Mutating a nanobody against a fungal 2EXR domain protein

The target is a 2EXR domain-containing protein from the fungus Purpureocillium lilacinum, and the sequence shown may be just one domain of it. The site spans strand, helix and loop residues, both polar and hydrophobic. Every structure and outcome here is a computational prediction, and none comes from an assay.

Target sequence: MATFERFPLLPLELRQRVWELTVEPRLVEVRFKLDHDENPDGKPKALHVTSSTPVPATLHTCREARTHGLSMYQRAFTIGAEPRYVWVNYEMDTISVGDTSLSLIDAEKLLIRRLRTERAGIGVFETHTQGDGMSASFMRIG

Starting nanobody: EVQLVESGGGLVQAGGSLRLSCVASGITLSNNVVAWYRQPPGNERDWVATIYRGLIGYADSVKGRFTVSRDNAKNTLYLQMNSLEPEDTATYYCWDNKAGIWGQGTLVTVSS

The nanobody has three binding loops, CDR1 to CDR3, on a supporting framework. Residues are numbered sequentially along each chain, not by an antibody scheme. Every mutation is in the binder, and each variant is made from and compared with the running best, initially the starting nanobody.

Q: What do Asn32→Val in CDR1 and Asn97→Glu in CDR3 do together?

A: Predicted binding is much weaker, and neither is kept. Asn32 only grazes target Gln74, whereas Asn97 lies against target Arg75 and hydrogen-bonds to its backbone through both main chain and side chain. A longer, charged glutamate may disrupt that arrangement, but the variant has no reliable pose, and the mutations cannot be judged separately.

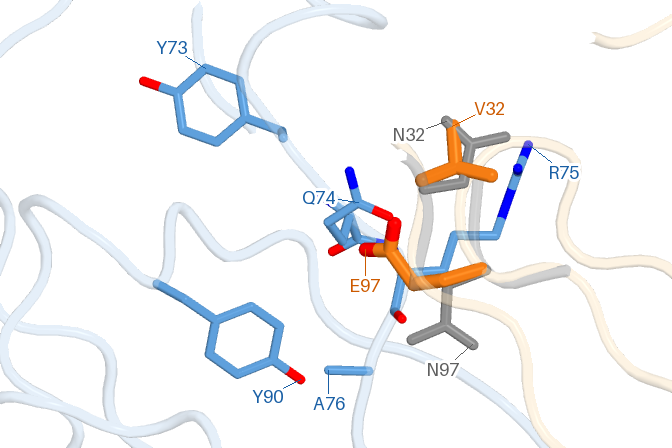
Asn32→Val and Asn97→Glu are overlaid on the earlier pose near target Gln74 and Arg75, with old side chains gray, new ones orange and target residues blue. Here and below, any dashes link polar atoms that lie close in one sampled model; the text follows the consensus of the predictions, so the two can differ.

Q: How does the design respond to Thr50→Asn in CDR2 with Asn97→Arg?

A: The predicted effect is strongly negative, so the starting design stays. Thr50 sits at the fringe of target Ala107 and Leu111. An arginine at binder position 97 would bring bulk and positive charge close to target Arg75, a possible cause that cannot be checked without a dependable model of this complex.

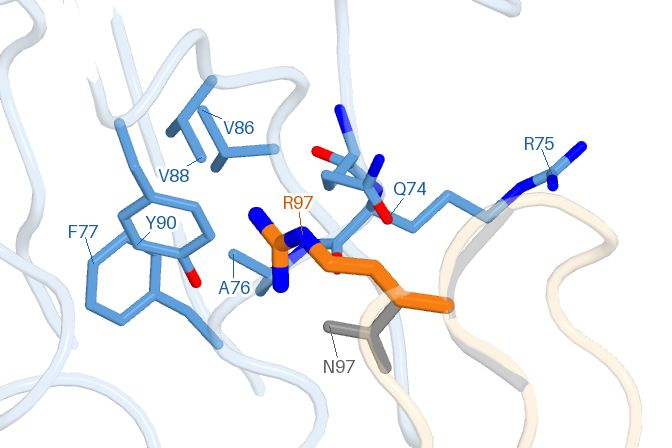
Asn97→Arg is overlaid on the earlier pose beside target Gln74, Arg75 and Tyr90.

Q: What follows from Val33→Asn in CDR1 with Ala99→Trp in CDR3?

A: Predicted affinity is higher, and both mutations enter the running best. Val33 rests against target Gln74, Tyr90 and Leu111 and bonds to Gln74 through its backbone. Asn33 contacts only Gln74, now through a side-chain hydrogen bond, a natural pairing of amides. Trp99 keeps alanine's backbone bond to target Arg75. Elsewhere, binder Glu44 gains contact with target Lys45 and Gly80, and binder Trp95 with target Arg75, while binder Tyr52 leaves target Tyr90. Either mutation could account for the gain.

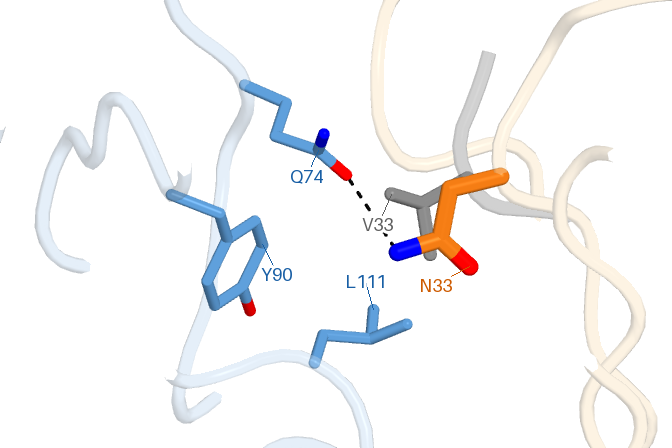
Val33→Asn is shown with target Gln74, Tyr90 and Leu111.

Q: How does Ile56→Met in CDR2 fare alongside Asn97→Trp?

A: The pair is predicted to be very damaging and is dropped. Ile56 only brushes target Leu110, while Asn97 bonds to the backbone of target Arg75. A bulky indole probably cannot reproduce the small amide's geometry, although the variant cannot be placed with confidence and methionine may contribute.

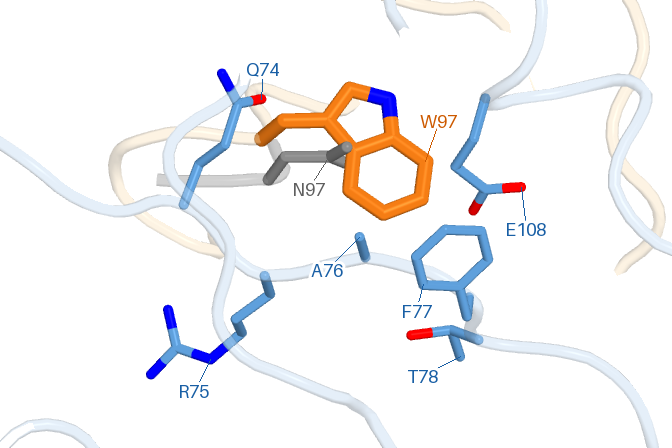
Asn97→Trp appears near target Gln74, Arg75 and Thr78.

Q: What happens when CDR2 takes Tyr52→Lys and Leu55→Asn?

A: Predicted affinity is far lower, leaving the running best unchanged. Both original residues lean on target Leu111, and Leu55 also meets target Leu110 and Asp132. No trustworthy pose emerges, but charged and polar replacements plausibly make poor cover for these leucines.

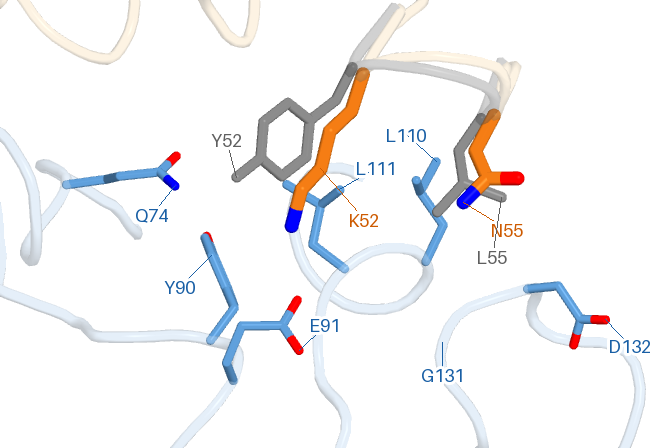
Tyr52→Lys and Leu55→Asn are drawn with target Tyr90, Leu110, Leu111 and Asp132.

Q: What is the effect of Asn97→Gln with Lys98→Arg in CDR3?

A: Predicted binding is weaker, and the variant is set aside. Gln97 keeps the main-chain pairing with target Arg75, but its longer side chain bonds to target Tyr90 instead of the Arg75 backbone. Arg98 retains its backbone bond to target Arg75, contacts target Leu70 and Ser71, and bonds to the Leu70 backbone. Binder Glu44 loses target Lys45. The new contacts apparently do not make up for those lost.

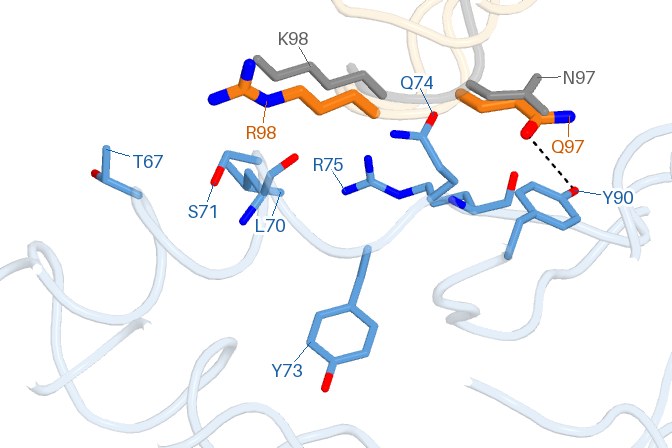
Asn97→Gln and Lys98→Arg are shown among target Leu70, Ser71, Arg75 and Tyr90.

Q: How do Asn33→His and Tyr52→Trp compare with the running best?

A: Together they are predicted to be advantageous, and both are carried forward. His33 preserves the hydrogen bond to target Gln74. Where Tyr52 reaches only target Leu111, Trp52 also covers target Gln74 and Tyr90, suggesting that a broader ring suits this patch, though the credit may be shared. Binder Trp47 gains target Leu110, and binder Leu55 loses target Asp132. The backbone of binder Asn97 still bonds to target Arg75, but no longer to its main chain.

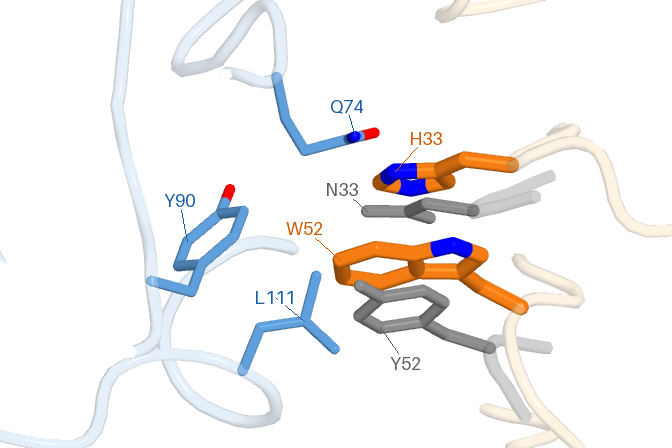
Asn33→His and Tyr52→Trp appear beside target Gln74, Tyr90 and Leu111.

Q: What comes of His33→Gln with Trp52→Tyr?

A: Predicted binding is far weaker, so His33 and Trp52 remain. Gln33 bonds to target Gln74 through its backbone and to target Tyr90 through its side chain, and touches target Leu111. Tyr52 keeps tryptophan's partners. The pose shifts, however: binder Glu44 and Arg45 lose target Gly80, and binder Trp47 loses target Leu110. These framework losses may outweigh the gains, which include a salt bridge from binder Glu44 to target Lys45.

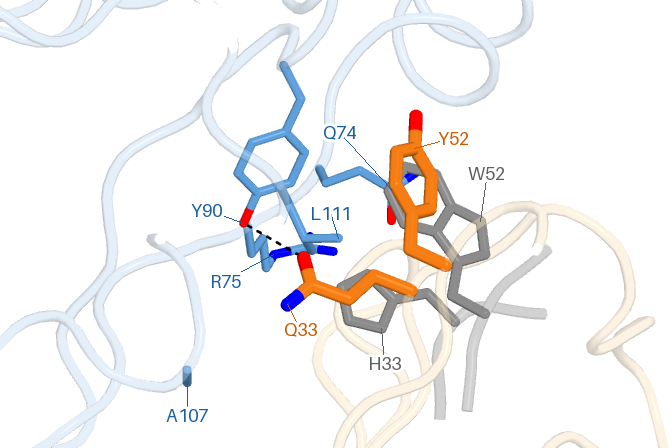
His33→Gln and Trp52→Tyr are drawn with target Gln74, Tyr90 and Leu111.

Q: What do Arg53→His and Gly57→Asp do in CDR2?

A: Predicted affinity is about the same, and neither is adopted. His53 gives up arginine's salt bridge to target Glu91 and finds no steady partner. Asp57 forms a salt bridge with target Lys109 and presses on target Leu110, which glycine hardly reaches, while binder Trp47 loses that leucine. The changes may cancel, or each may matter little.

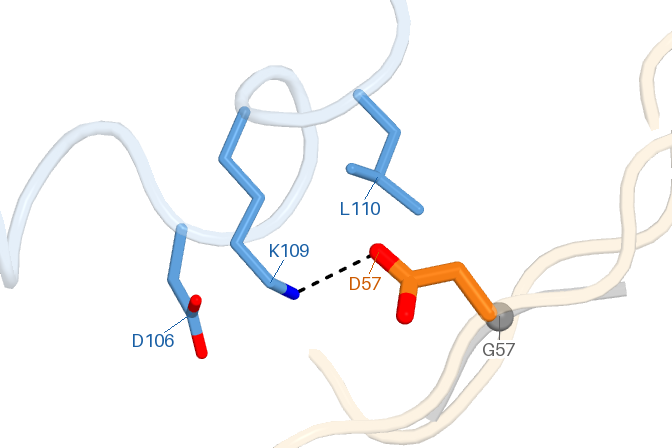
Gly57→Asp is shown near target Asp106, Lys109 and Leu110.

Q: How does Lys98→Leu fare alone?

A: The predicted effect is positive, and Leu98 joins the running best. Both residues make a backbone hydrogen bond to target Arg75, so the contacts do not explain the improvement. The salt bridge between binder Arg53 and target Glu91 disappears, suggesting that it is dispensable.

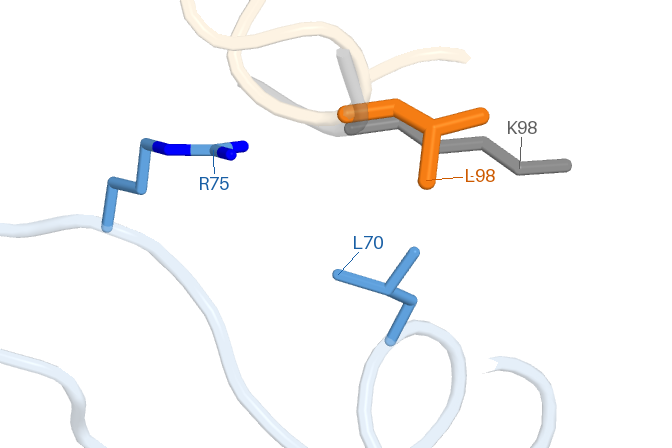
Lys98→Leu appears with target Leu70 and Arg75.

Q: What does Asn97→Gln do by itself?

A: Predicted affinity is much lower, and asparagine stays. Gln97 lies against target Gln74 and Arg75 and keeps its own backbone bond, but the side-chain bond to the Arg75 backbone is gone. Binder Tyr37, Arg45 and Trp52 lose target Ile79, Pro83 and Tyr90, respectively, although Arg45 gains a bond to the backbone of target Thr78. One extra methylene seems enough to misplace the amide and unsettle distant contacts.

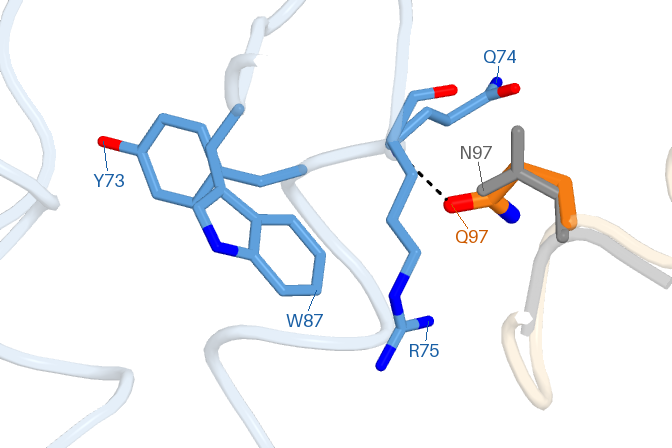
Asn97→Gln is drawn beside target Gln74 and Arg75.

Q: What follows from Leu55→Ile?

A: It is predicted to be tolerated, with no clear change, and Leu55 is retained. Isoleucine keeps contact with target Leu111 but not Leu110. Hydrophobic character may matter more here than exact branching.

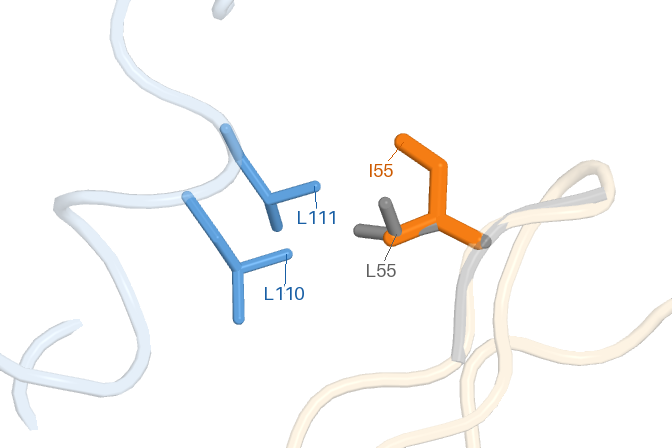
Leu55→Ile is shown with target Leu110 and Leu111.

Q: How does the design respond to Trp52→Met with Gly57→Ile?

A: The predicted effect is sharply negative, and both are discarded. Met52 meets the same target residues as tryptophan, and Ile57 settles against target Leu110 and Leu111. Yet binder Leu55 loses target Leu111, while binder Tyr37 and Arg45 lose target Ile79 and Pro83. Flexible methionine may support the interface less well than a rigid ring, or isoleucine may crowd its neighbors.

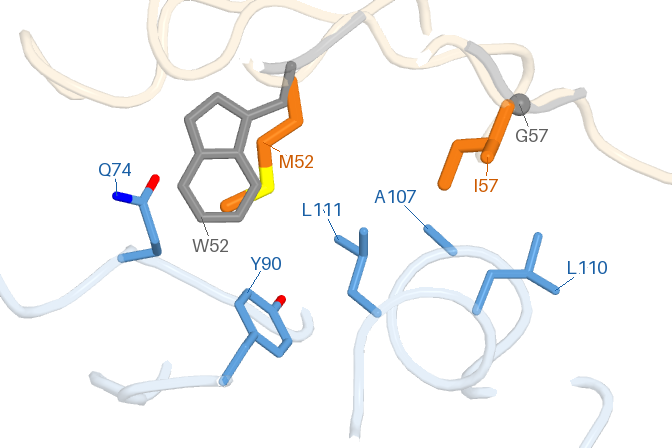
Trp52→Met and Gly57→Ile appear among target Gln74, Tyr90, Leu110 and Leu111.

Q: What happens with Leu98→Ala and Gly100→Leu in CDR3?

A: Predicted binding is much weaker, and the running best stands. Leu98 bonds through its backbone to target Arg75, which Gly100 scarcely contacts. The variant's placement is too uncertain to show new contacts. Removing bulk at one position or glycine's flexibility at the other could reshape the loop.

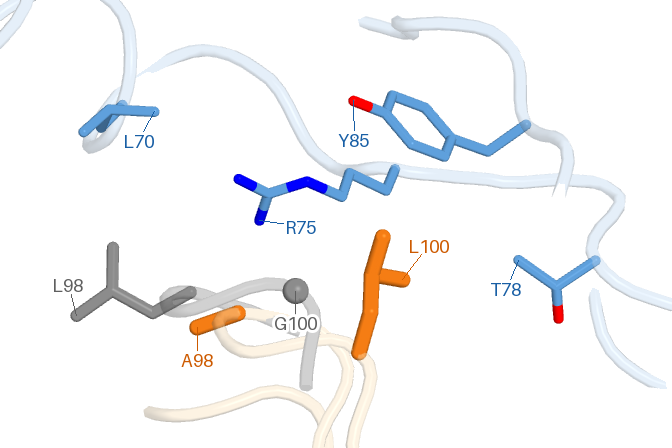
Leu98→Ala and Gly100→Leu are drawn near target Leu70, Arg75 and Thr78.

Q: What is the effect of Trp52→Thr alone?

A: It is predicted to be highly damaging and is not kept. Threonine loses target Gln74 and Tyr90 and only skims Leu111. Binder His33 now touches that leucine, but binder Leu55 loses it, and binder Tyr37 loses target Ile79. A small side chain appears unable to fill the indole's space.

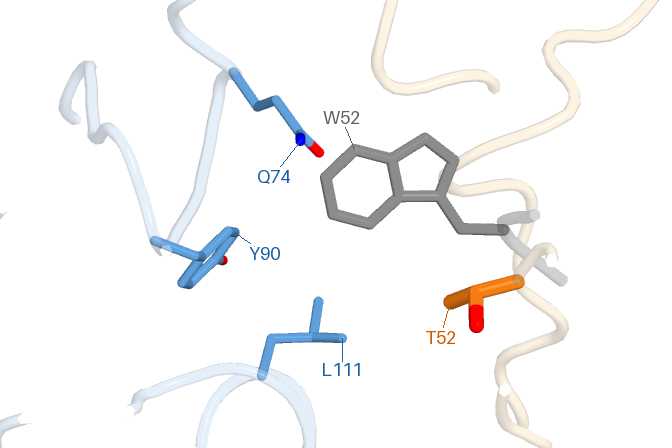
Trp52→Thr is shown with target Gln74, Tyr90 and Leu111.

The best design overall carries Val33→His, Tyr52→Trp, Lys98→Leu and Ala99→Trp. Its predicted binding is far stronger than that of the starting nanobody, and its interface is modelled with confidence.

Final sequence: EVQLVESGGGLVQAGGSLRLSCVASGITLSNNHVAWYRQPPGNERDWVATIWRGLIGYADSVKGRFTVSRDNAKNTLYLQMNSLEPEDTATYYCWDNLWGIWGQGTLVTVSS

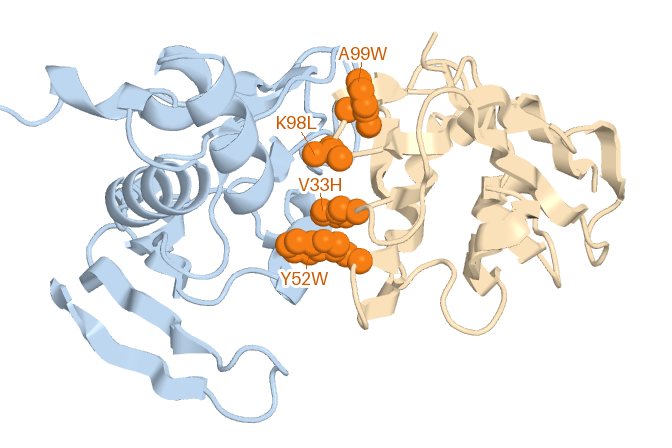
The final complex shows the target in pale blue and the binder in pale orange, with side chains that differ from the start as orange spheres.

Against this target, the predictions favor asparagine at binder position 97, where a short amide reaches the backbone of target Arg75, and tryptophan at 52, spanning target Gln74, Tyr90 and Leu111. Alongside that tryptophan they favor histidine at 33, bonded to target Gln74, and an aliphatic residue at 55 against target Leu111. Leucine is preferred to lysine at 98, while the separate value of Trp99 is untested. The binder's Tyr37, Glu44, Arg45, Trp95 and Trp102 hold the target loop from Thr78 to Pro83, and its Trp47 lies by target Ala107, so these contacts look worth preserving. The predictions argue against lengthening residue 97 or shrinking residue 52 and, from paired mutations only, against making 52 and 55 polar or combining a small residue at 98 with a bulky one at 100.